A binder to this site on the DUF255 domain-containing protein of Pedobacter frigiditerrae had to accommodate mixed chemistry: charged and polar loops lay beside aromatic strand residues and a hydrophobic patch of helix. An antibody Fv was varied against this surface, and each mutant was compared with the parent sequence, the best design up to that point. All structures and binding effects were computed, and no antibody was made or assayed.

Target sequence: MKYLLIVMLMISSLSSKAQKIYSFNQLDSLQNIEKKNIIVFVSASWCNYCKAMDETVFKEPAIIKLLDQQYYFVELNAEDQTPIVYQNHKFSFNPSLGFHEMAIILANKQKLTFPSIYILTNANEILYQHKGFIKATNLFKVLNNIKY

Starting Fv: VH: DVQLQESGPSLVKPSQTLSLTCSVTGDSIGSNTWSWIRKFPGNRLEYMGYVNDDDETHYNPSLKSRISITRDTSKNQYYLDLNSVTTEDTATYYCANTNSFYWGQGTLVTVSA VL: DIVLTQSPATLSVTPGNSVSLSCRASQSIFIAKHWYQQKSHESPRLLIKATKVLASGIPSRFSGSGSGTDFTLSINSVETEDFGMYFCQQDFYLFDTFGGGTKLEIK

Structure prediction before any mutation:
Amino acid sequence: MKYLLIVMLMISSLSSKAQKIYSFNQLDSLQNIEKKNIIVFVSASWCNYCKAMDETVFKEPAIIKLLDQQYYFVELNAEDQTPIVYQNHKFSFNPSLGFHEMAIILANKQKLTFPSIYILTNANEILYQHKGFIKATNLFKVLNNIKY
Amino acid sequence: DVQLQESGPSLVKPSQTLSLTCSVTGDSIGSNTWSWIRKFPGNRLEYMGYVNDDDETHYNPSLKSRISITRDTSKNQYYLDLNSVTTEDTATYYCANTNSFYWGQGTLVTVSA
Amino acid sequence: DIVLTQSPATLSVTPGNSVSLSCRASQSIFIAKHWYQQKSHESPRLLIKATKVLASGIPSRFSGSGSGTDFTLSINSVETEDFGMYFCQQDFYLFDTFGGGTKLEIK
């Protein structure tokens, strides 16, 4: 009893600092369990501002807590060649454009810029988009003020 | 509220250039993506193309050598030029932002000698 | 190329009855199916966005459903103001495609 309680406290402390990251492949099942808005962080491997957001903005405890409570957080590398199955459709890398179809679709005929943030409803309606780096304080305001 | 309004000639002769203007109020065309769509007699809709927030354009392949979409952010207007028209280009032309679901009222353009 | 095929081309209905309009995509694509109503000499009016989300100000007798290649607009208890053209739209990828339309008319 005592050792189990101590272990549970230590596990809880460690796990509370990690940002949970989902993939589009998981969202259909997750939305059947609990409907939440989706936040997509679109990045590229060469993007220094994307790395900066990963190391600062998405490490901020207030952001982690808000995302964990109210969103499914998805990271999408726009140059990932792995197919995504989502909403009964297979999305593939587009070799002529050099990006994954999912990233192109999210840009919705606009210039694809890295990093980018998209907030979607569980029906994939775009509620918010931001091109470029966004500071943690500004992202927190956006996430906290989104109405469904 | 966002409003889109088409303006231009209602009659164009074959081989001429069809030129239309879309005037936008309630939003800046310097952001977002702005499209032209036409409806033929018989109710078929055709997406013609767009100009986006970085002046990038993409045109329906069926029109690619004849179409030009441009914008003037200082006037909050964007434009359609369709070269070398034929009677098959007779249609109602709409300016639209289908990302935000805004449509103009449409303007009928007849191509006739 | 993605082709949207709407059926039937014309649907005759007595007011008060319910109808379903079909839109079929040539490929299994899903993300952004929309439904529009268009009456004579008017611009298209958004009814349903993202397959099933009712647009603001649209009566609840309209609903959307579908998956894969098959999508449906349903009108429960058709009213006289519902007669007109209905278009499905797909805004996948680099530009939009539209179905050929269904004319809803009084029987």

Numbering was sequential along each chain, and residues without a heavy-chain or light-chain label belong to the target.

The light-chain V53->T mutant seemed, by prediction, to bind more strongly than the starting Fv and became the parent sequence. Both side chains at this CDR-L2 position only grazed E125, so direct contact did not explain the gain. Elsewhere, light-chain A50 came to rest against E125, and light-chain L94 against I104.

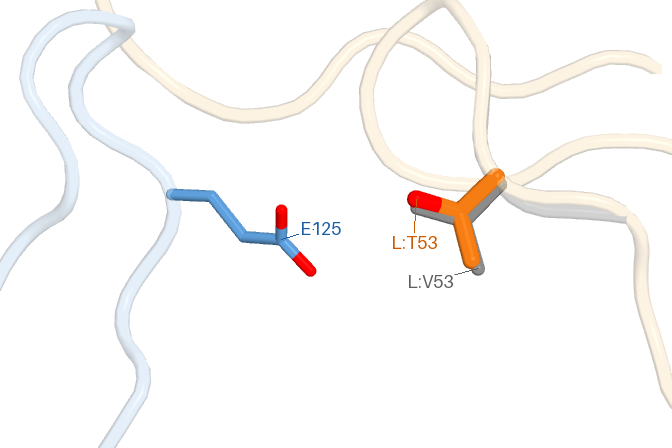
Light-chain V53->T near E125, with the old side chain overlaid in gray, the new one in orange and the target in blue. Throughout, dashed lines are the polar contacts of just the one model drawn; the description keeps to bonds found in a majority of the models.

Predicted binding after heavy-chain T33->V and light-chain T51->A improved greatly, and both mutations were kept. In CDR-H1, valine retained threonine's contact with K109 and added Q110, plausibly because a methyl group suited the aliphatic parts of these residues better than a hydroxyl. Heavy-chain N99 also gained a hydrogen bond to K109. The CDR-L2 position made no steady contact before or after, but its contribution was not isolated.

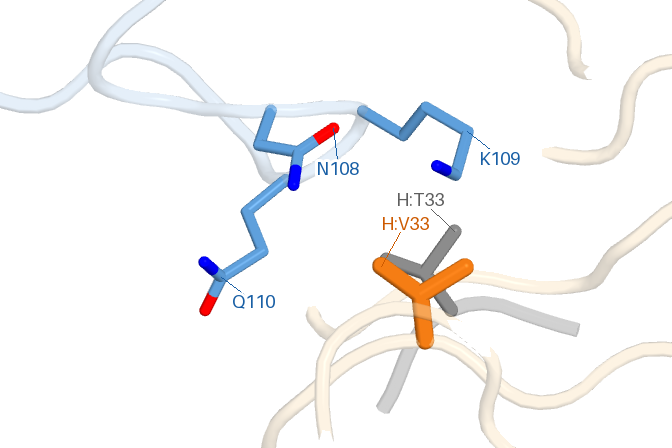
Heavy-chain T33->V with N108, K109 and Q110.

Heavy-chain N52->R modified CDR-H2, and computed affinity held steady, so the parent sequence stood. Asparagine's hydrogen bond to the K109 backbone gave way to packing along K109, Q110 and K111. This broader contact may have offset the losses, which included the salt bridge from heavy-chain D54 to K111.

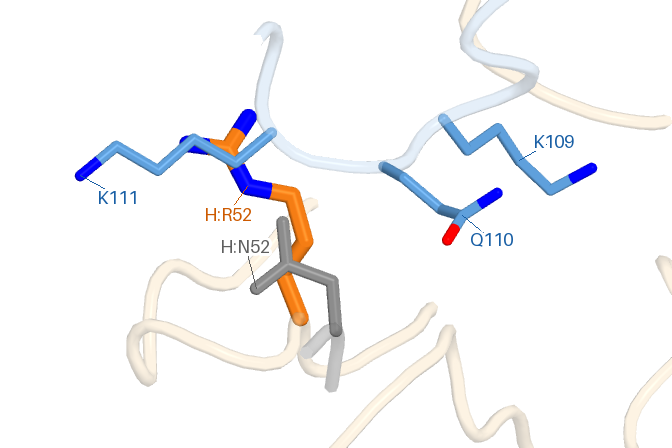
Heavy-chain N52->R with K109, Q110 and K111.

The heavy-chain N52->E mutant looked like a worse binder in the model and was set aside. Glutamate lay against Q110 and K111 and bonded to the K111 backbone, while heavy-chain Y50 took over the K109 backbone. However, heavy-chain D53 and D54 lost contacts with this loop, suggesting that a further carboxylate disturbed its acidic neighbors.

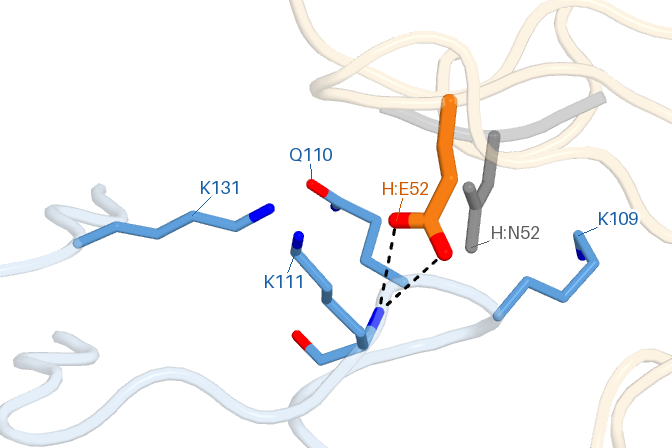
Heavy-chain N52->E with K109, Q110, K111 and K131.

Under light-chain F92->L, Y93->F and L94->F, the interface was predicted to become neither stronger nor weaker, and these CDR-L3 mutations were not kept. Light-chain L92 retained I105 but lost H89 and F91. Light-chain F93 traded a hydrogen bond to N94 for contact with I105, and light-chain F94 still met L97 and I104. The loop apparently tolerated more than one hydrophobic arrangement, even though heavy-chain N99 lost its bond to K109.

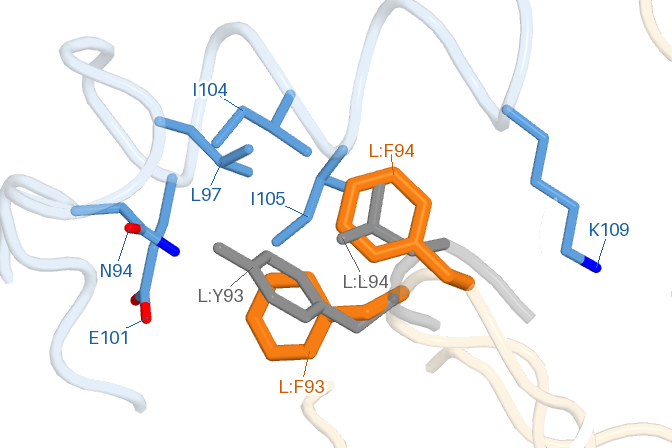
Light-chain Y93->F and L94->F with target N94, L97, E101, I104 and I105.

It seemed from the calculation that heavy-chain N52->D bound less strongly than the parent sequence, which was retained. Aspartate lost the K109 backbone hydrogen bond and only brushed K109 and K111. Although similar to asparagine in size, it lacks the amide donor, and it formed no compensating salt bridge.

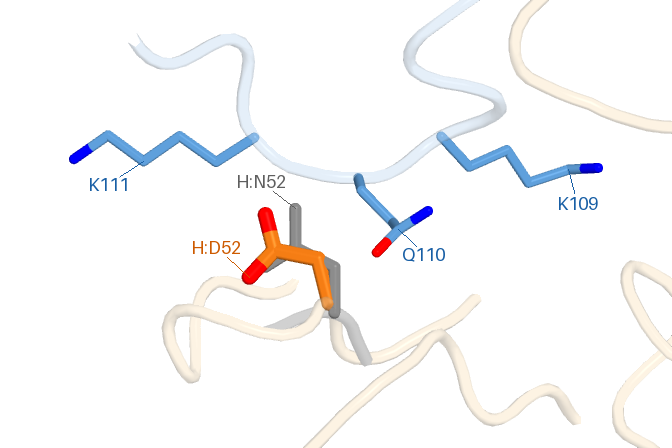
Heavy-chain N52->D with K109, Q110 and K111.

Modelled binding after heavy-chain N52->P and light-chain D96->W was sharply reduced, and the pair was rejected. The mutations removed the side chains that made a backbone hydrogen bond and, from CDR-L3, a salt bridge to K109. The mutant could not be placed reliably on the target, and either change might have been responsible.

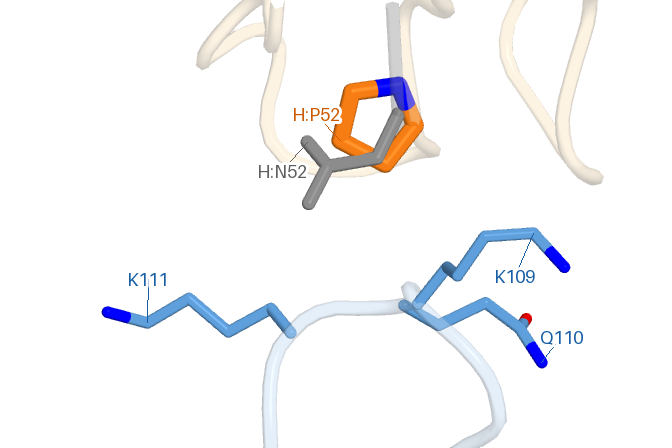
Heavy-chain N52->P, overlaid on the parent pose, with K109, Q110 and K111.

With light-chain Y93->R, expected affinity fell, and tyrosine was retained. It had rested against E101 and hydrogen-bonded to N94, whereas arginine formed a salt bridge to E101. Heavy-chain N99 also lost its bond to K109. The earlier phenylalanine-containing mutant had lost both hydrogen bonds without net cost, which pointed tentatively to the value of the aromatic ring.

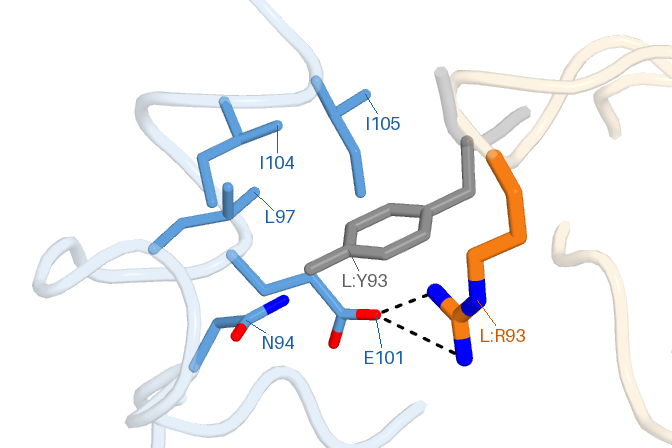
Light-chain Y93->R with N94, L97, E101, I104 and I105.

The mutant combining heavy-chain N99->F with light-chain S28->Y and D96->G looked like a far worse binder by prediction and was discarded. In CDR-H3, hydrogen bonds to N108 and K109 were replaced by packing against N108 and Q129. In CDR-L1, a hydrogen bond to H89 likewise became a packing contact, while glycine in CDR-L3 abolished the K109 salt bridge. Added nonpolar contact apparently could not repay these combined polar losses.

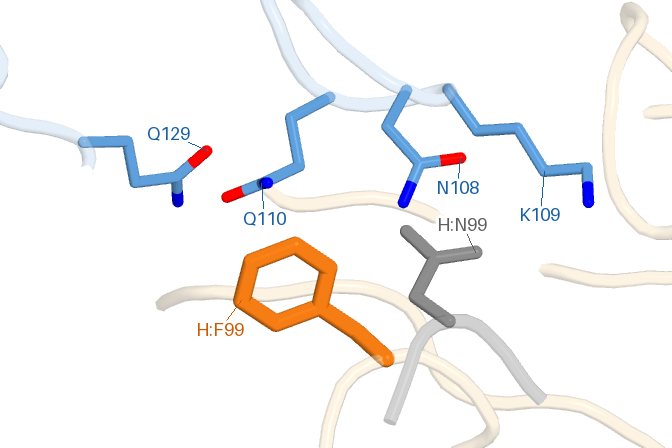
Heavy-chain N99->F with N108, K109, Q110 and Q129.

Under heavy-chain Y50->F, the computed interface became weaker, and the parent sequence stood. Both rings at this CDR-H2 position lay against K109. The bond from heavy-chain N99 to K109 disappeared, but that loss had been tolerated before, so the contacts left the preference for the hydroxyl unexplained.

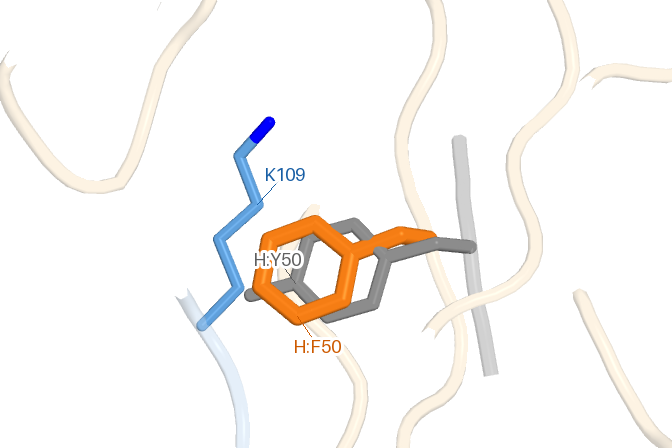
Heavy-chain Y50->F with K109.

The mutant carrying heavy-chain D53->Y and D54->Q with light-chain D96->L seemed to bind far less strongly in the model and was dropped. No dependable pose emerged. The aspartates had formed salt bridges with K131, K111 and K109, respectively, so lost charge complementarity was a likely cause, although it could not be assigned to one position.

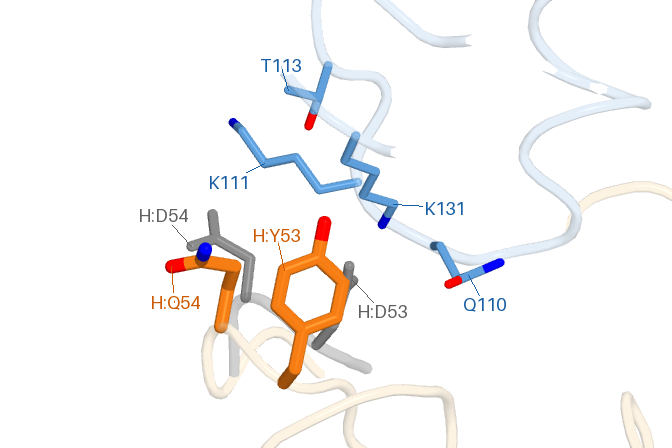
Heavy-chain D53->Y and D54->Q, overlaid on the parent pose, with Q110, K111, T113 and K131.

Predicted binding after heavy-chain N52->I was reduced, and the mutation was not kept. Isoleucine touched K111 but could not hydrogen-bond to the K109 backbone, and heavy-chain D53 and D54 lost contacts with the loop. Its packing was narrower than arginine's and perhaps too limited to compensate.

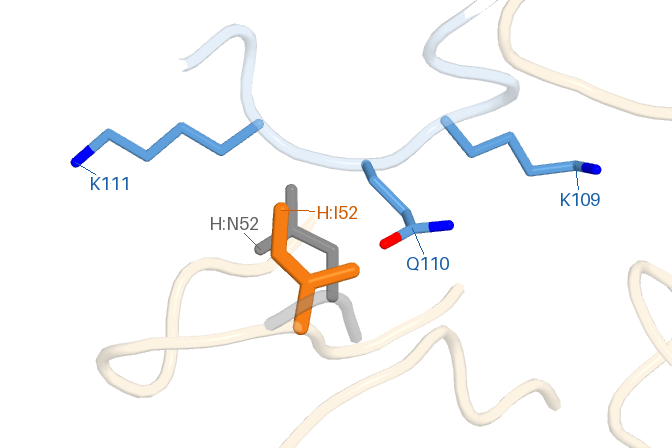
Heavy-chain N52->I with K109, Q110 and K111.

Heavy-chain N52->E was combined with light-chain I31->T and K33->L, and computed affinity rose, making this the parent sequence. Glutamate again bonded to the K111 backbone, leaving the K109 backbone to heavy-chain Y50. In CDR-L1, threonine turned a packing contact with N124 into a hydrogen bond, while neither lysine nor leucine at light-chain position 33 steadily touched the target. Since glutamate alone had been unfavorable, one or both light-chain mutations probably outweighed its cost or changed its context.

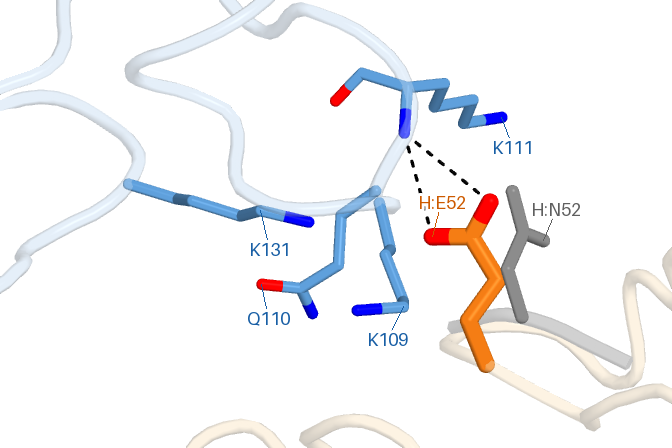
Heavy-chain N52->E with K109, Q110, K111 and K131.

The mutant with heavy-chain Y50->D and D54->Q and light-chain T31->S looked like a much poorer binder in the calculation and was rejected. Its placement on the target was uncertain. The tyrosine had both packed against K109 and bonded to its backbone, whereas the replaced aspartate had only skimmed K111, and serine preserved a hydroxyl for N124. Loss of the tyrosine was therefore the leading suspect, though it was not isolated.

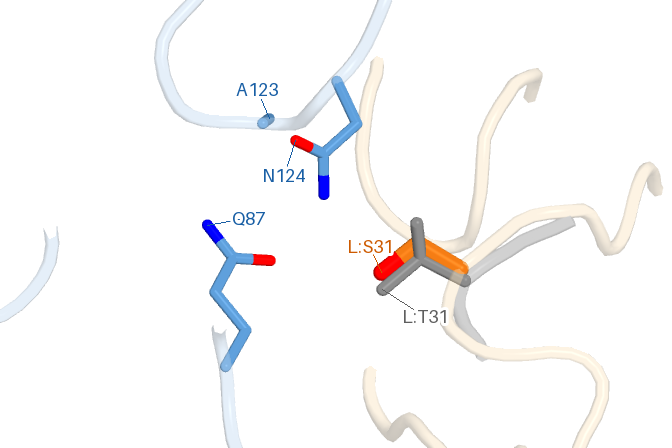
Light-chain T31->S, overlaid on the parent pose, with Q87, A123 and N124.

Under light-chain F30->V, the interface was expected to weaken, and phenylalanine stayed. Its ring had reached from CDR-L1 to Y86, Q87, H89, F91 and N124, of which valine kept only Q87 and H89. The smaller side chain probably underfilled this partly aromatic pocket, despite a new bond from light-chain T31 to the A123 backbone.

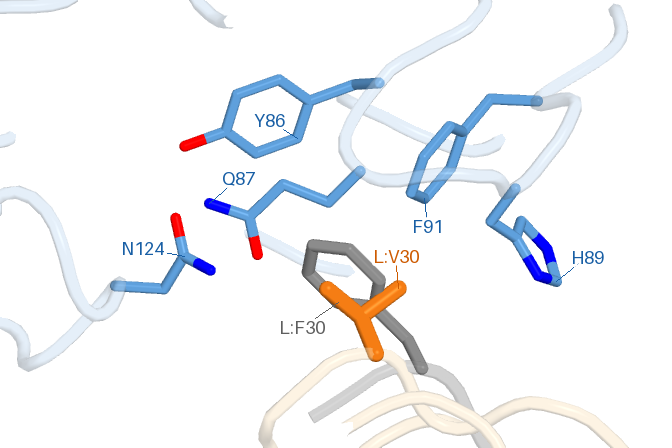
Light-chain F30->V with Y86, Q87, H89, F91 and N124.

The light-chain F30->Y mutant seemed, by prediction, to bind far less strongly and was not adopted. No reliable bound arrangement was found. The pocket may have lacked room or a bonding partner for the added hydroxyl, which, with the valine result, suggested a close fit to phenylalanine.

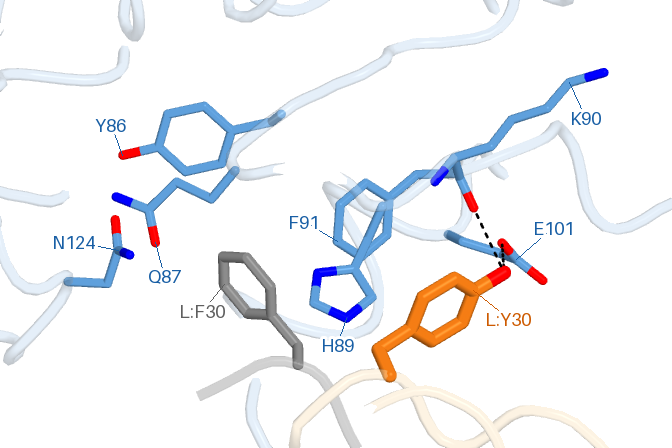
Light-chain F30->Y, overlaid on the target site, with Y86, Q87, H89, F91 and N124.

Computed binding after light-chain S28->D, F92->Y and D96->E was greatly reduced, and the parent sequence was retained. The original residues had supplied, respectively, a hydrogen bond to H89, packing against H89, F91 and I105, and the K109 salt bridge. Without a trustworthy pose the cause remained open, but preserving an acid opposite K109 was not sufficient in this combination.

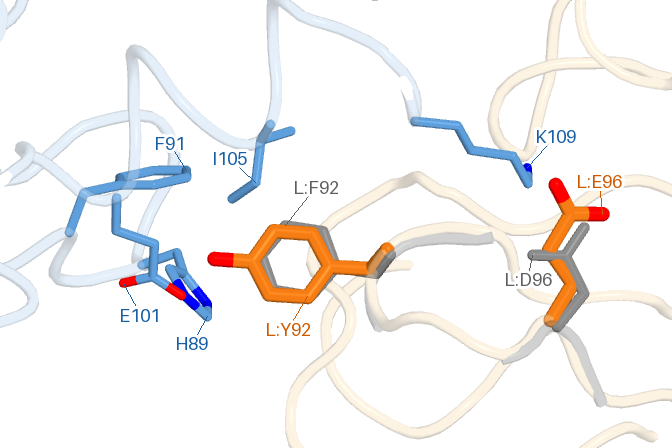
Light-chain F92->Y and D96->E, overlaid on the parent pose, with H89, F91, E101, I105 and K109.

The best design carried heavy-chain T33->V and N52->E and light-chain I31->T, K33->L, T51->A and V53->T. It had a confidently modelled interface and was predicted to bind far better than the starting Fv.

Final Fv: VH: DVQLQESGPSLVKPSQTLSLTCSVTGDSIGSNVWSWIRKFPGNRLEYMGYVEDDDETHYNPSLKSRISITRDTSKNQYYLDLNSVTTEDTATYYCANTNSFYWGQGTLVTVSA VL: DIVLTQSPATLSVTPGNSVSLSCRASQSIFTALHWYQQKSHESPRLLIKAAKTLASGIPSRFSGSGSGTDFTLSINSVETEDFGMYFCQQDFYLFDTFGGGTKLEIK

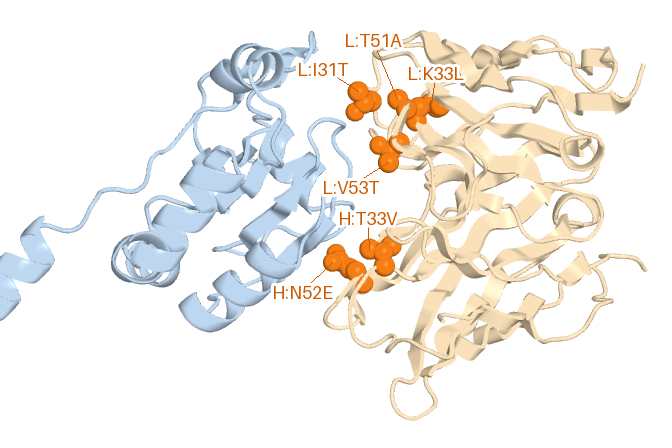
The final complex, with the target in pale blue, the Fv in pale orange and side chains that differ from the start as orange spheres.

Overall, the predictions favored a binder that met both the charged tip and the aliphatic stem of K109, with light-chain D96 forming the salt bridge and heavy-chain V33, Y47 and Y50 alongside. Every mutant that replaced light-chain D96 fared far worse, although none changed it alone. Further charge pairs joined heavy-chain D53 to K131, heavy-chain E56 to K111 and light-chain K49 to E125. The aromatic patch favored phenylalanine at light-chain position 30, while I105 accepted either hydrophobic residue at light-chain position 92 in the phenylalanine and leucine designs. Small polar groups completed the site: heavy-chain N99 at N108, and light-chain S28, T31 and T53 at H89, N124 and E125.

The predictions disfavored shrinking or hydroxylating light-chain F30, removing the hydroxyl of heavy-chain Y50, exchanging light-chain Y93 for arginine and stripping several acids from the lysine-facing surface. Adding acid was not automatically helpful either: heavy-chain position 52 accepted asparagine or arginine, whereas aspartate, isoleucine and glutamate were each unfavorable alone, and glutamate was carried forward only alongside the CDR-L1 mutations.